# Tuning a nanobody against a Tistrella PqqD family protein

The target, a PqqD family protein from Tistrella: MTQPAPASSVLSPETLVRIRPGILTAEMDGETVLLDAESGAYSALGSTGSRIAALIAEPVSLGDLCRQLTGIYAVDSETCLADVTPFLEGLIGDGLVDVAG

The starting nanobody, with residues numbered sequentially: QVQLVESGGGLVQAGGSLRLACIASGRTTSAMVIAWFRQAPGKEREFVAAIRLSNDKTYYGESVKGRFTISRDNAKNTVYLQMNRLKPEDTAVYFCAAVNFYLGDPSDESEYNFWGQGTQVTVSS

Computed backbone of the complex, before any changes:
């Protein structure tokens, strides 16, 4: 039985996200590339995106993700959530990240 | 996929002011960081100022703090650098730079993916 995924504009701090199982990952010069070999979708991630990809290898809520990121970067949680949400929505739209749970 | 075009450079006497503009087009995001860097002949490129578009938080290099102001016009997708009390040592090519998603140190030029061609600012004594 399948449930429709939530619309990307409705991600909330309680929403669990993860890299979709089966997505290939590679690191080159400190950057990460995510690839869905079946569809050909891919994304080349900068330094922040690479950090997020490592943190969401297992399911994590947006709230917990931003808590971890604000421990690494000098941004507040409101800024983190505002910037991370459209980033994750793009990866979900490309089929590289799942809404899990 | 983002294009940046600078304008507003020129010749000005010491103590004067100039306002640079950076017009961003293409696939921009609300999470963008837009910055100015400058490079004088024979010197390494230097961070000048940055603005985070999601919340308008600003950052300045120490040599320009208090004299330069970075701001933006949301309606025109334009970032400005107001340069006051200019000194001959401010003479440089000024580059606009951008990155679509970045939470780290805005002064790290290696993290910026999109660059304009630069505009010359010359401050005469």
């Amino acid at each position: 039985m399948t449930q429709p995924a939530p619309a990307s504009s409705v991600l909330s701090p309680e929403t669990l996200v993860r890299i979709r199982p089966g997505i290939l990952t590679a690191e080159m010069d400190g950057e990460t590339v995510l690839l869905d070999a079946e569809s050909g979708a891919y994304s080349a991630l900068g330094s922040t995106g690479s950090r997020i990809a490592a943190l969401i290898a297992e399911p994590v809520s947006l709230g917990d993700l931003c808590r971890q990121l604000t421990g690494i970067y000098a941004v507040d949680s409101e800024t983190c959530l505002a910037d991370v949400t459209p980033f994750l929505e793009g990866l979900i739209g490309d089929g590289l990240v799942d809404v899990a749970g | 996929q983002v294009q940046l075009v600078e304008s507003g450079g020129g010749l000005v006497q010491a103590g004067g002011s100039l306002r640079l503009a950076c017009i961003a087009s293409g696939r921009t995001t609300s999470a963008m960081v837009i910055a100015w860097f400058r490079q004088a002949p024979g010197k390494e490129r230097e961070f000048v100022a940055a603005i985070r578009l999601s919340n308008d938080k600003t950052y300045y290099g120490e040599s320009v703090k208090g004299r330069f102001t970075i701001s933006r016009d949301n309606a025109k997708n334009t970032v400005y650098l107001q340069m006051n009390r200019l000194k001959p040592e401010d003479t440089a090519v000024y580059f606009c730079a951008a990155v679509n998603f970045y939470l780290g140190d805005p002064s790290d030029e290696s993290e910026y993916n999109f660059w304009g061609q630069g505009t010359q600012v010359t401050v005469s004594s």

All structures and outcomes here are computed predictions, untested by experiment.

## Round 1: Y102L

The binder's Tyr102, in CDR3, only grazes the target's Ser47 and Thr48. It seems that Y102L is favorable to predicted binding, and this variant becomes the template.

Leu102 hardly touches Thr48, but the binder shifts. Its Gln1 reaches target Tyr42, its Arg27 forms a salt bridge with Asp94, and its Ala31 moves from Asp83 to Phe87. The new pose may explain the gain, despite lost hydrogen bonds to target Asp83 and Thr79.

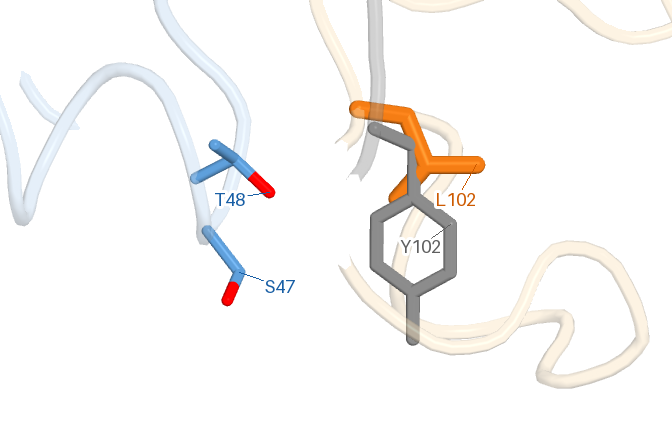
Y102L beside Ser47 and Thr48, with the old side chain gray, the new one orange and target residues blue. Here and below, any dashes link polar atoms that lie close in one sampled model; some don't hold up in repeat predictions, and the text doesn't count them.

## Round 2: L102F

The template's Leu102 just brushes target Thr48. In silico, the L102F variant's affinity falls far below the template's.

Phe102 makes equally little contact, so the contacts don't explain the drop. With both aromatics trailing leucine, a ring may suit this loop position poorly.

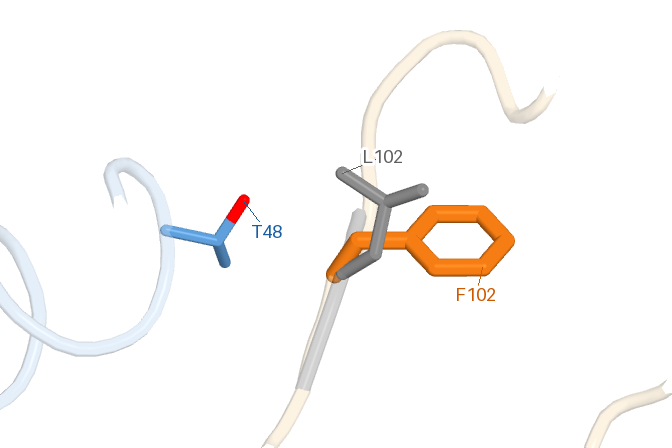
L102F next to target Thr48.

## Round 3: S54Y

The binder's Ser54, in CDR2, lightly touches target Pro86. Bearing S54Y, the binder is predicted to bind more strongly, and the substitution joins the template.

Tyr54 lies against target Asp83 and Pro86 and hydrogen-bonds to Asp83. Tyrosine probably suits this spot by offering both a flat face for proline and a hydroxyl for the acid.

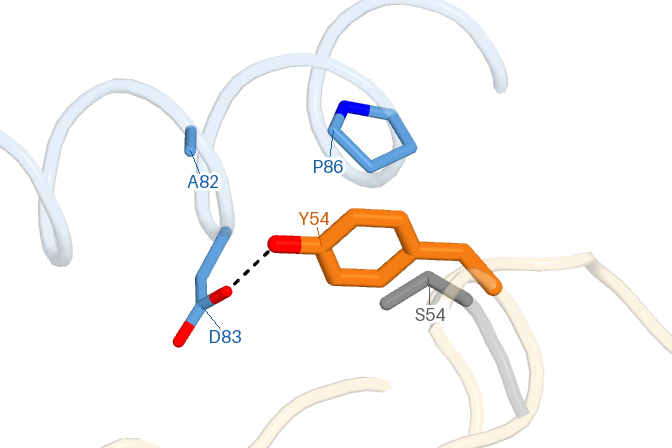
S54Y with target Ala82, Asp83 and Pro86.

## Round 4: Y54S + N100V + F101G

Besides the binder's Tyr54, this changes CDR3's Asn100, which hydrogen-bonds to target Ser43 and the Ala44 backbone, and Phe101, which nestles among Thr48, Ile52, Asp83, Val84 and Phe87. The binder ends up binding far worse in the prediction.

The pose shifts. Ser54 still bonds to target Asp83 and Val100 meets Phe87, but Gly101 leaves the largely hydrophobic pocket empty. That is a plausible cost, though the substitutions cannot be separated.

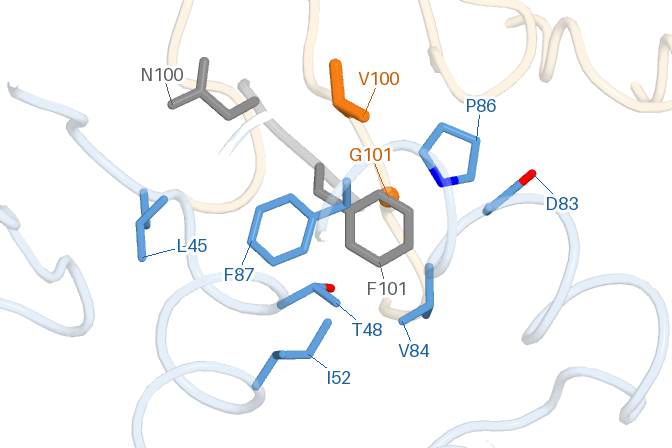
F101G and N100V with target Leu45, Thr48, Ile52, Val84 and Phe87.

## Round 5: F101W

The binder's Phe101, seated in that pocket, now changes alone. With F101W, the binder likely ranks far below the template.

Trp101 keeps the same neighbors and adds a hydrogen bond to the target's Asp83 backbone. However, the binder's Leu103 leaves Thr48 for Val75 and Cys80, suggesting that the larger ring crowds the loop out of position.

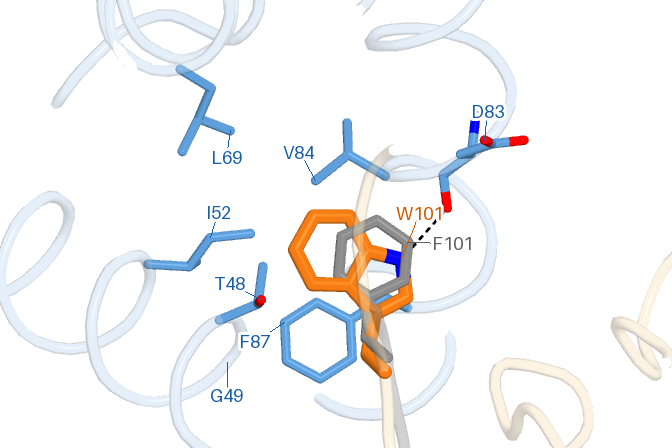
F101W among target Thr48, Ile52, Asp83, Val84 and Phe87.

## Round 6: N100S + F101Y + G104I

The binder's Asn100 bonds to target Ser43 and Ala44, Phe101 fills the pocket, and Gly104 skims Thr48 and Tyr73. Together, these substitutions appear highly unfavorable to modelled binding.

The prediction finds no reliable placement for the binder, so there are no contacts to interpret and no single substitution to blame.

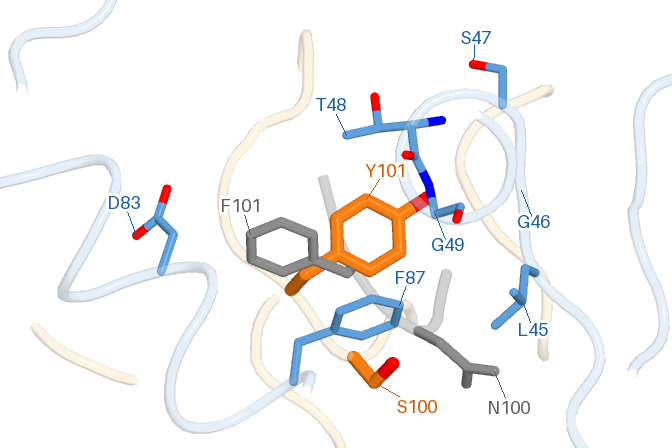
F101Y and N100S near target Leu45, Thr48, Asp83 and Phe87.

## Round 7: R52N + L103M + G104A

The binder's Arg52, in CDR2, forms a salt bridge with target Asp83. Its Leu103 rests on Thr48, Leu69 and Tyr73, with a backbone hydrogen bond to Thr48, while Gly104 has little contact. Computed affinity declines relative to the template.

Met103 keeps leucine's contacts and adds target Cys80, and Ala104 meets Tyr73, but Asn52 makes no lasting contact. Losing the charge pair may outweigh the extra packing, though it is not tested alone.

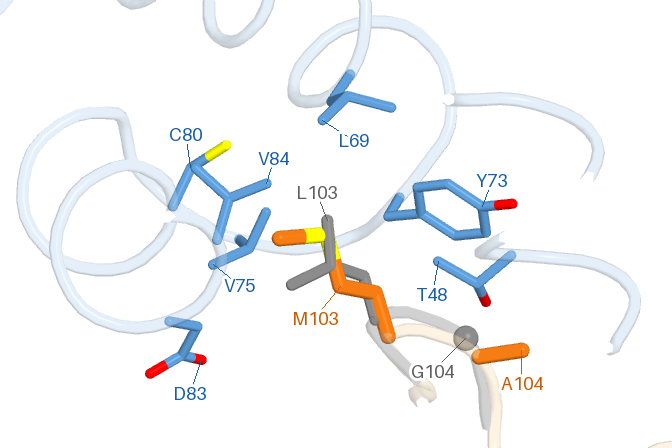
L103M and G104A with target Thr48, Leu69, Tyr73 and Cys80.

## Round 8: L103N

The binder's Leu103 covers target Thr48, Leu69 and Tyr73. Bearing L103N, the binder is expected to bind much less strongly.

Asn103 still touches Thr48 and Tyr73 but loses Leu69 and the backbone hydrogen bond. A polar amide is probably a poor substitute for leucine on this greasy patch.

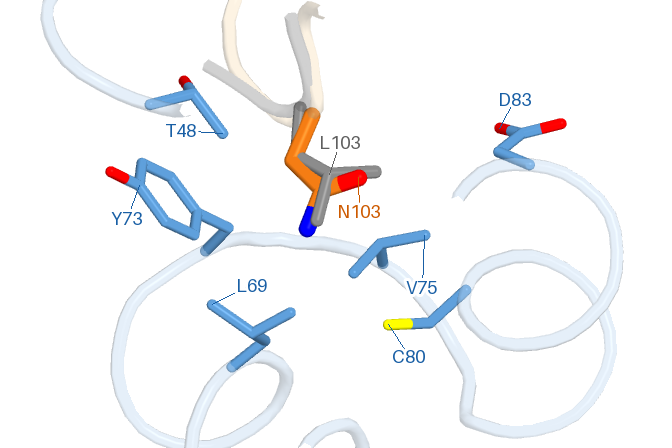
L103N with target Thr48, Leu69 and Tyr73.

## Round 9: E111V

The binder's Glu111, in CDR3, sits loosely beside target Gly46, Ser47 and Thr48. With valine there, the modelled binder ends up binding worse.

Val111 only skims Gly46 and Ser47. So little changes that the cause is unclear, though a short, branched side chain may fit this polar edge poorly.

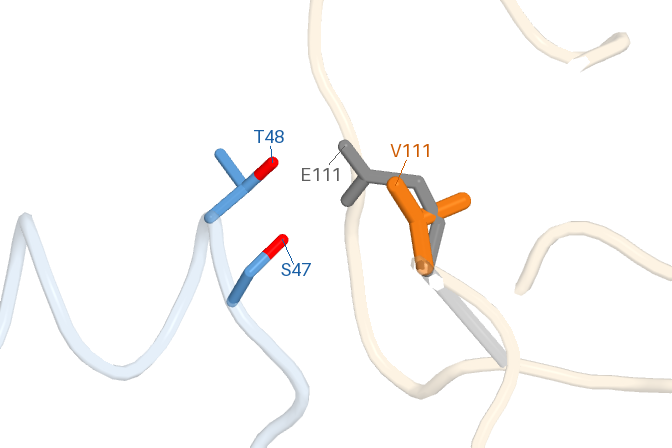
E111V beside target Ser47 and Thr48.

## Round 10: Y54F

The binder's Tyr54 lies on target Asp83 and Pro86, hydrogen-bonding to the former. With Y54F, the binder likely ranks below the template.

Phe54 preserves the packing but cannot make the hydrogen bond, which points to a real role for tyrosine's hydroxyl.

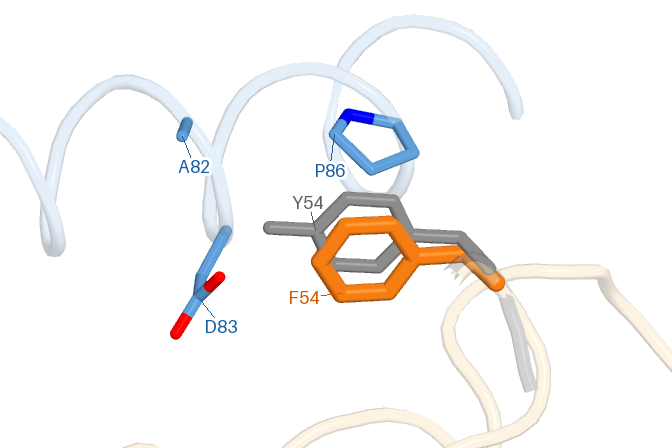
Y54F with target Ala82, Asp83 and Pro86.

## Round 11: Y54Q

This substitution also replaces the binder's Tyr54, at target Asp83 and Pro86. Placed in the template, Y54Q seems unfavorable to predicted binding.

Gln54 touches Pro86 and bonds to the target's Ala82 backbone, but both it and the binder's Arg52 lose hold of Asp83. A polar group without the ring is apparently not enough.

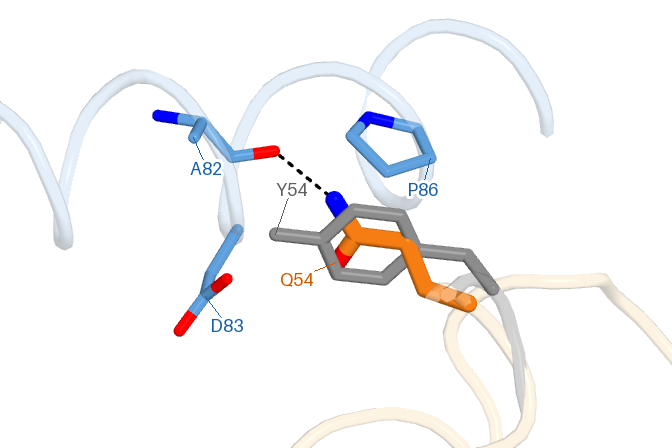
Y54Q with target Ala82, Asp83 and Pro86.

## Round 12: Y54L + F101L + L103G

The binder's Tyr54 covers target Asp83 and Pro86, Phe101 reaches Ile52 and Val84 in the pocket, and Leu103 covers Leu69 and Tyr73. In silico, the variant's affinity drops steeply.

The pose shifts, with Leu54 hardly touching the target, Leu101 missing Ile52 and Val84, and Gly103 keeping only its backbone bond to Thr48. The combined loss of packing is the likely cause.

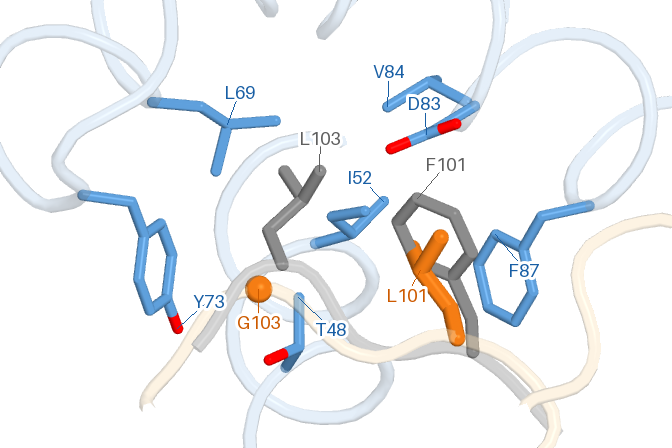
F101L and L103G with target Thr48, Ile52, Leu69, Tyr73 and Val84.

## Round 13: R52P + E111Q + N113R

The binder's Arg52 pairs with target Asp83, Glu111 lies near Ser47, and CDR3's Asn113 hydrogen-bonds to the Ala44 backbone. Bearing these substitutions, the binder is predicted to bind far less strongly.

No dependable pose emerges. Proline cannot form the salt bridge and may distort CDR2, but any of the changes could be responsible.

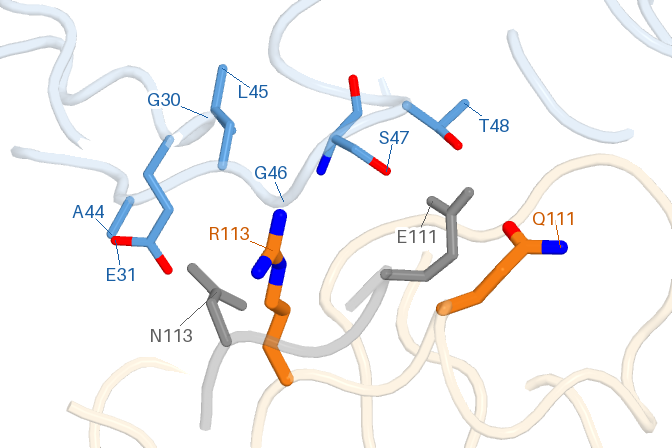
N113R and E111Q near target Glu31, Ala44, Ser47 and Thr48.

## Round 14: S30Y

The binder's Ser30, in CDR1, grazes target Pro86. As for S30Y, the binder ends up with weaker predicted binding.

Tyr30 finds no stable partner, while the binder's Ala31 loses target Pro86 and its Tyr54 loses Asp83. The added bulk seems to disturb its neighbors.

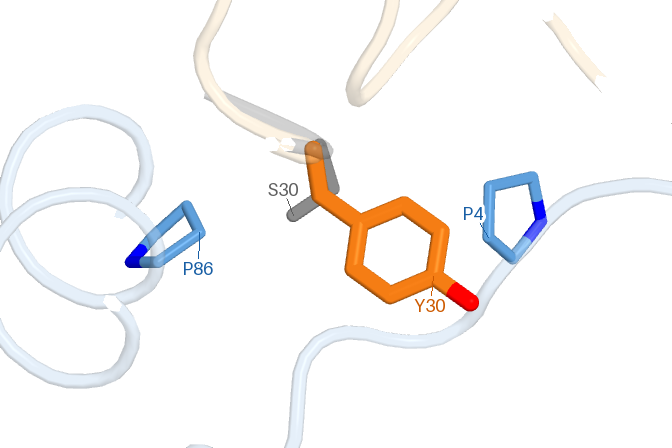
S30Y with target Pro4 and Pro86.

## Round 15: A31S + F101I + L102T

The binder's Ala31, in CDR1, rests on target Pro86 and Phe87, Phe101 occupies the pocket, and Leu102 brushes Thr48. With these substitutions, the binder likely ranks above the template, and all three are carried forward.

Ser31 keeps alanine's contacts, Thr102 stays peripheral, and Ile101 holds target Thr48, Ile52, Val84 and Phe87. The binder's Asn100 gains Phe87 and its Leu103 gains Cys80 and Val84, while their respective hydrogen bonds to Ser43 and Thr48 disappear. A more compact pocket residue may let its neighbors settle closer, but no substitution can be credited alone.

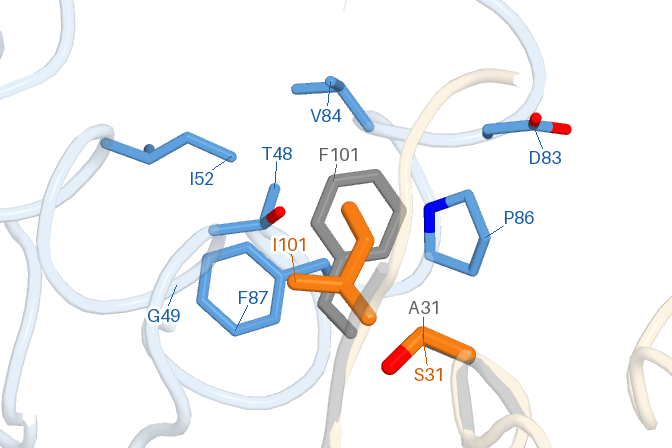
F101I and A31S with target Thr48, Ile52, Val84, Pro86 and Phe87.

## Round 16: E111M

In the new template, the binder's Glu111 hydrogen-bonds to target Ser47 and Thr48. E111M seems inconsequential for predicted binding, and the template keeps glutamate.

Met111 gives up those bonds, and the binder's Asn113 loses one to target Glu31. These bonds may contribute little overall, perhaps because water competes for them.

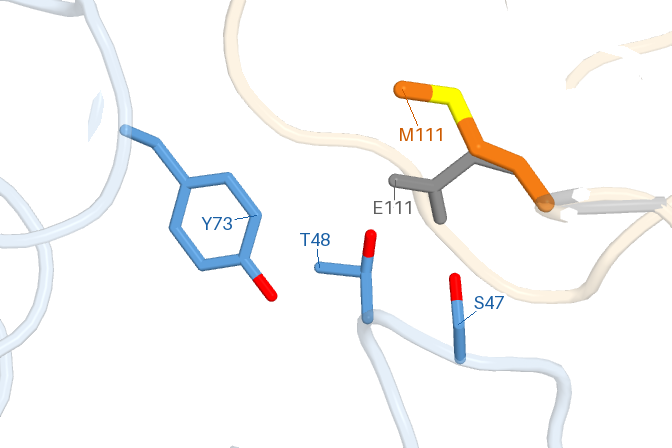
E111M near target Ser47, Thr48 and Tyr73.

## Round 17: G104P + E111L + N113S

The binder's Gly104 skims target Ala74 and Val75, Glu111 bonds to Ser47 and Thr48, and Asn113 bonds to Glu31 and the Ala44 backbone. Computed affinity declines relative to the template.

Pro104 meets target Tyr73, Leu111 makes little contact, and Ser113 keeps only a bond to Glu31. Since methionine is tolerated at 111, the lost Ala44 bond or a stiffer loop may matter more, though neither is isolated.

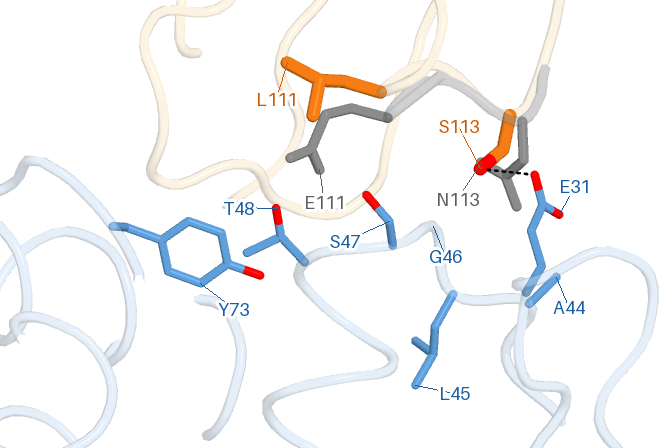
N113S and E111L near target Glu31, Ala44, Ser47 and Thr48.

## What this target wants

The best design comes from round 15 and carries A31S + S54Y + F101I + Y102T. It has a confidently modelled interface and is predicted to bind far better than the starting nanobody.

Its sequence: QVQLVESGGGLVQAGGSLRLACIASGRTTSSMVIAWFRQAPGKEREFVAAIRLYNDKTYYGESVKGRFTISRDNAKNTVYLQMNRLKPEDTAVYFCAAVNITLGDPSDESEYNFWGQGTQVTVSS

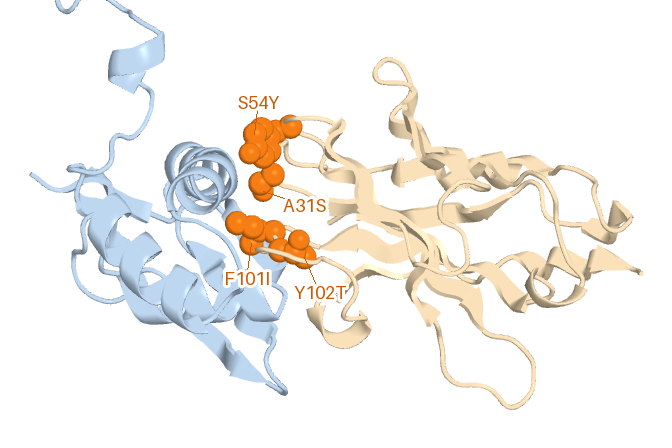
The final complex, with the target pale blue, the binder pale orange and side chains that differ from the start as orange spheres.

The predictions favor a hydrophobic center built from CDR3: isoleucine or phenylalanine at binder position 101, against target Thr48, Ile52, Val84 and Phe87, and leucine at 103, against Leu69, Tyr73 and Cys80. Beside it, they favor Tyr54, whose ring and hydroxyl both appear useful at target Pro86 and Asp83, and probably Arg52 for its salt bridge to Asp83.

Around the rim, the best design keeps a small residue at 31 against target Pro86 and Phe87, Arg27 paired with Asp94, Asn100 on Leu45 and Phe87, and Asn113 bonded to Glu31 and Ala44. Position 111 accepts glutamate or methionine.

The predictions argue against tryptophan at binder position 101, aromatics at 102, asparagine at 103, valine at 111 and tyrosine at 30. Stripping side chains from the hydrophobic center also fares badly, though it is only tried alongside other substitutions.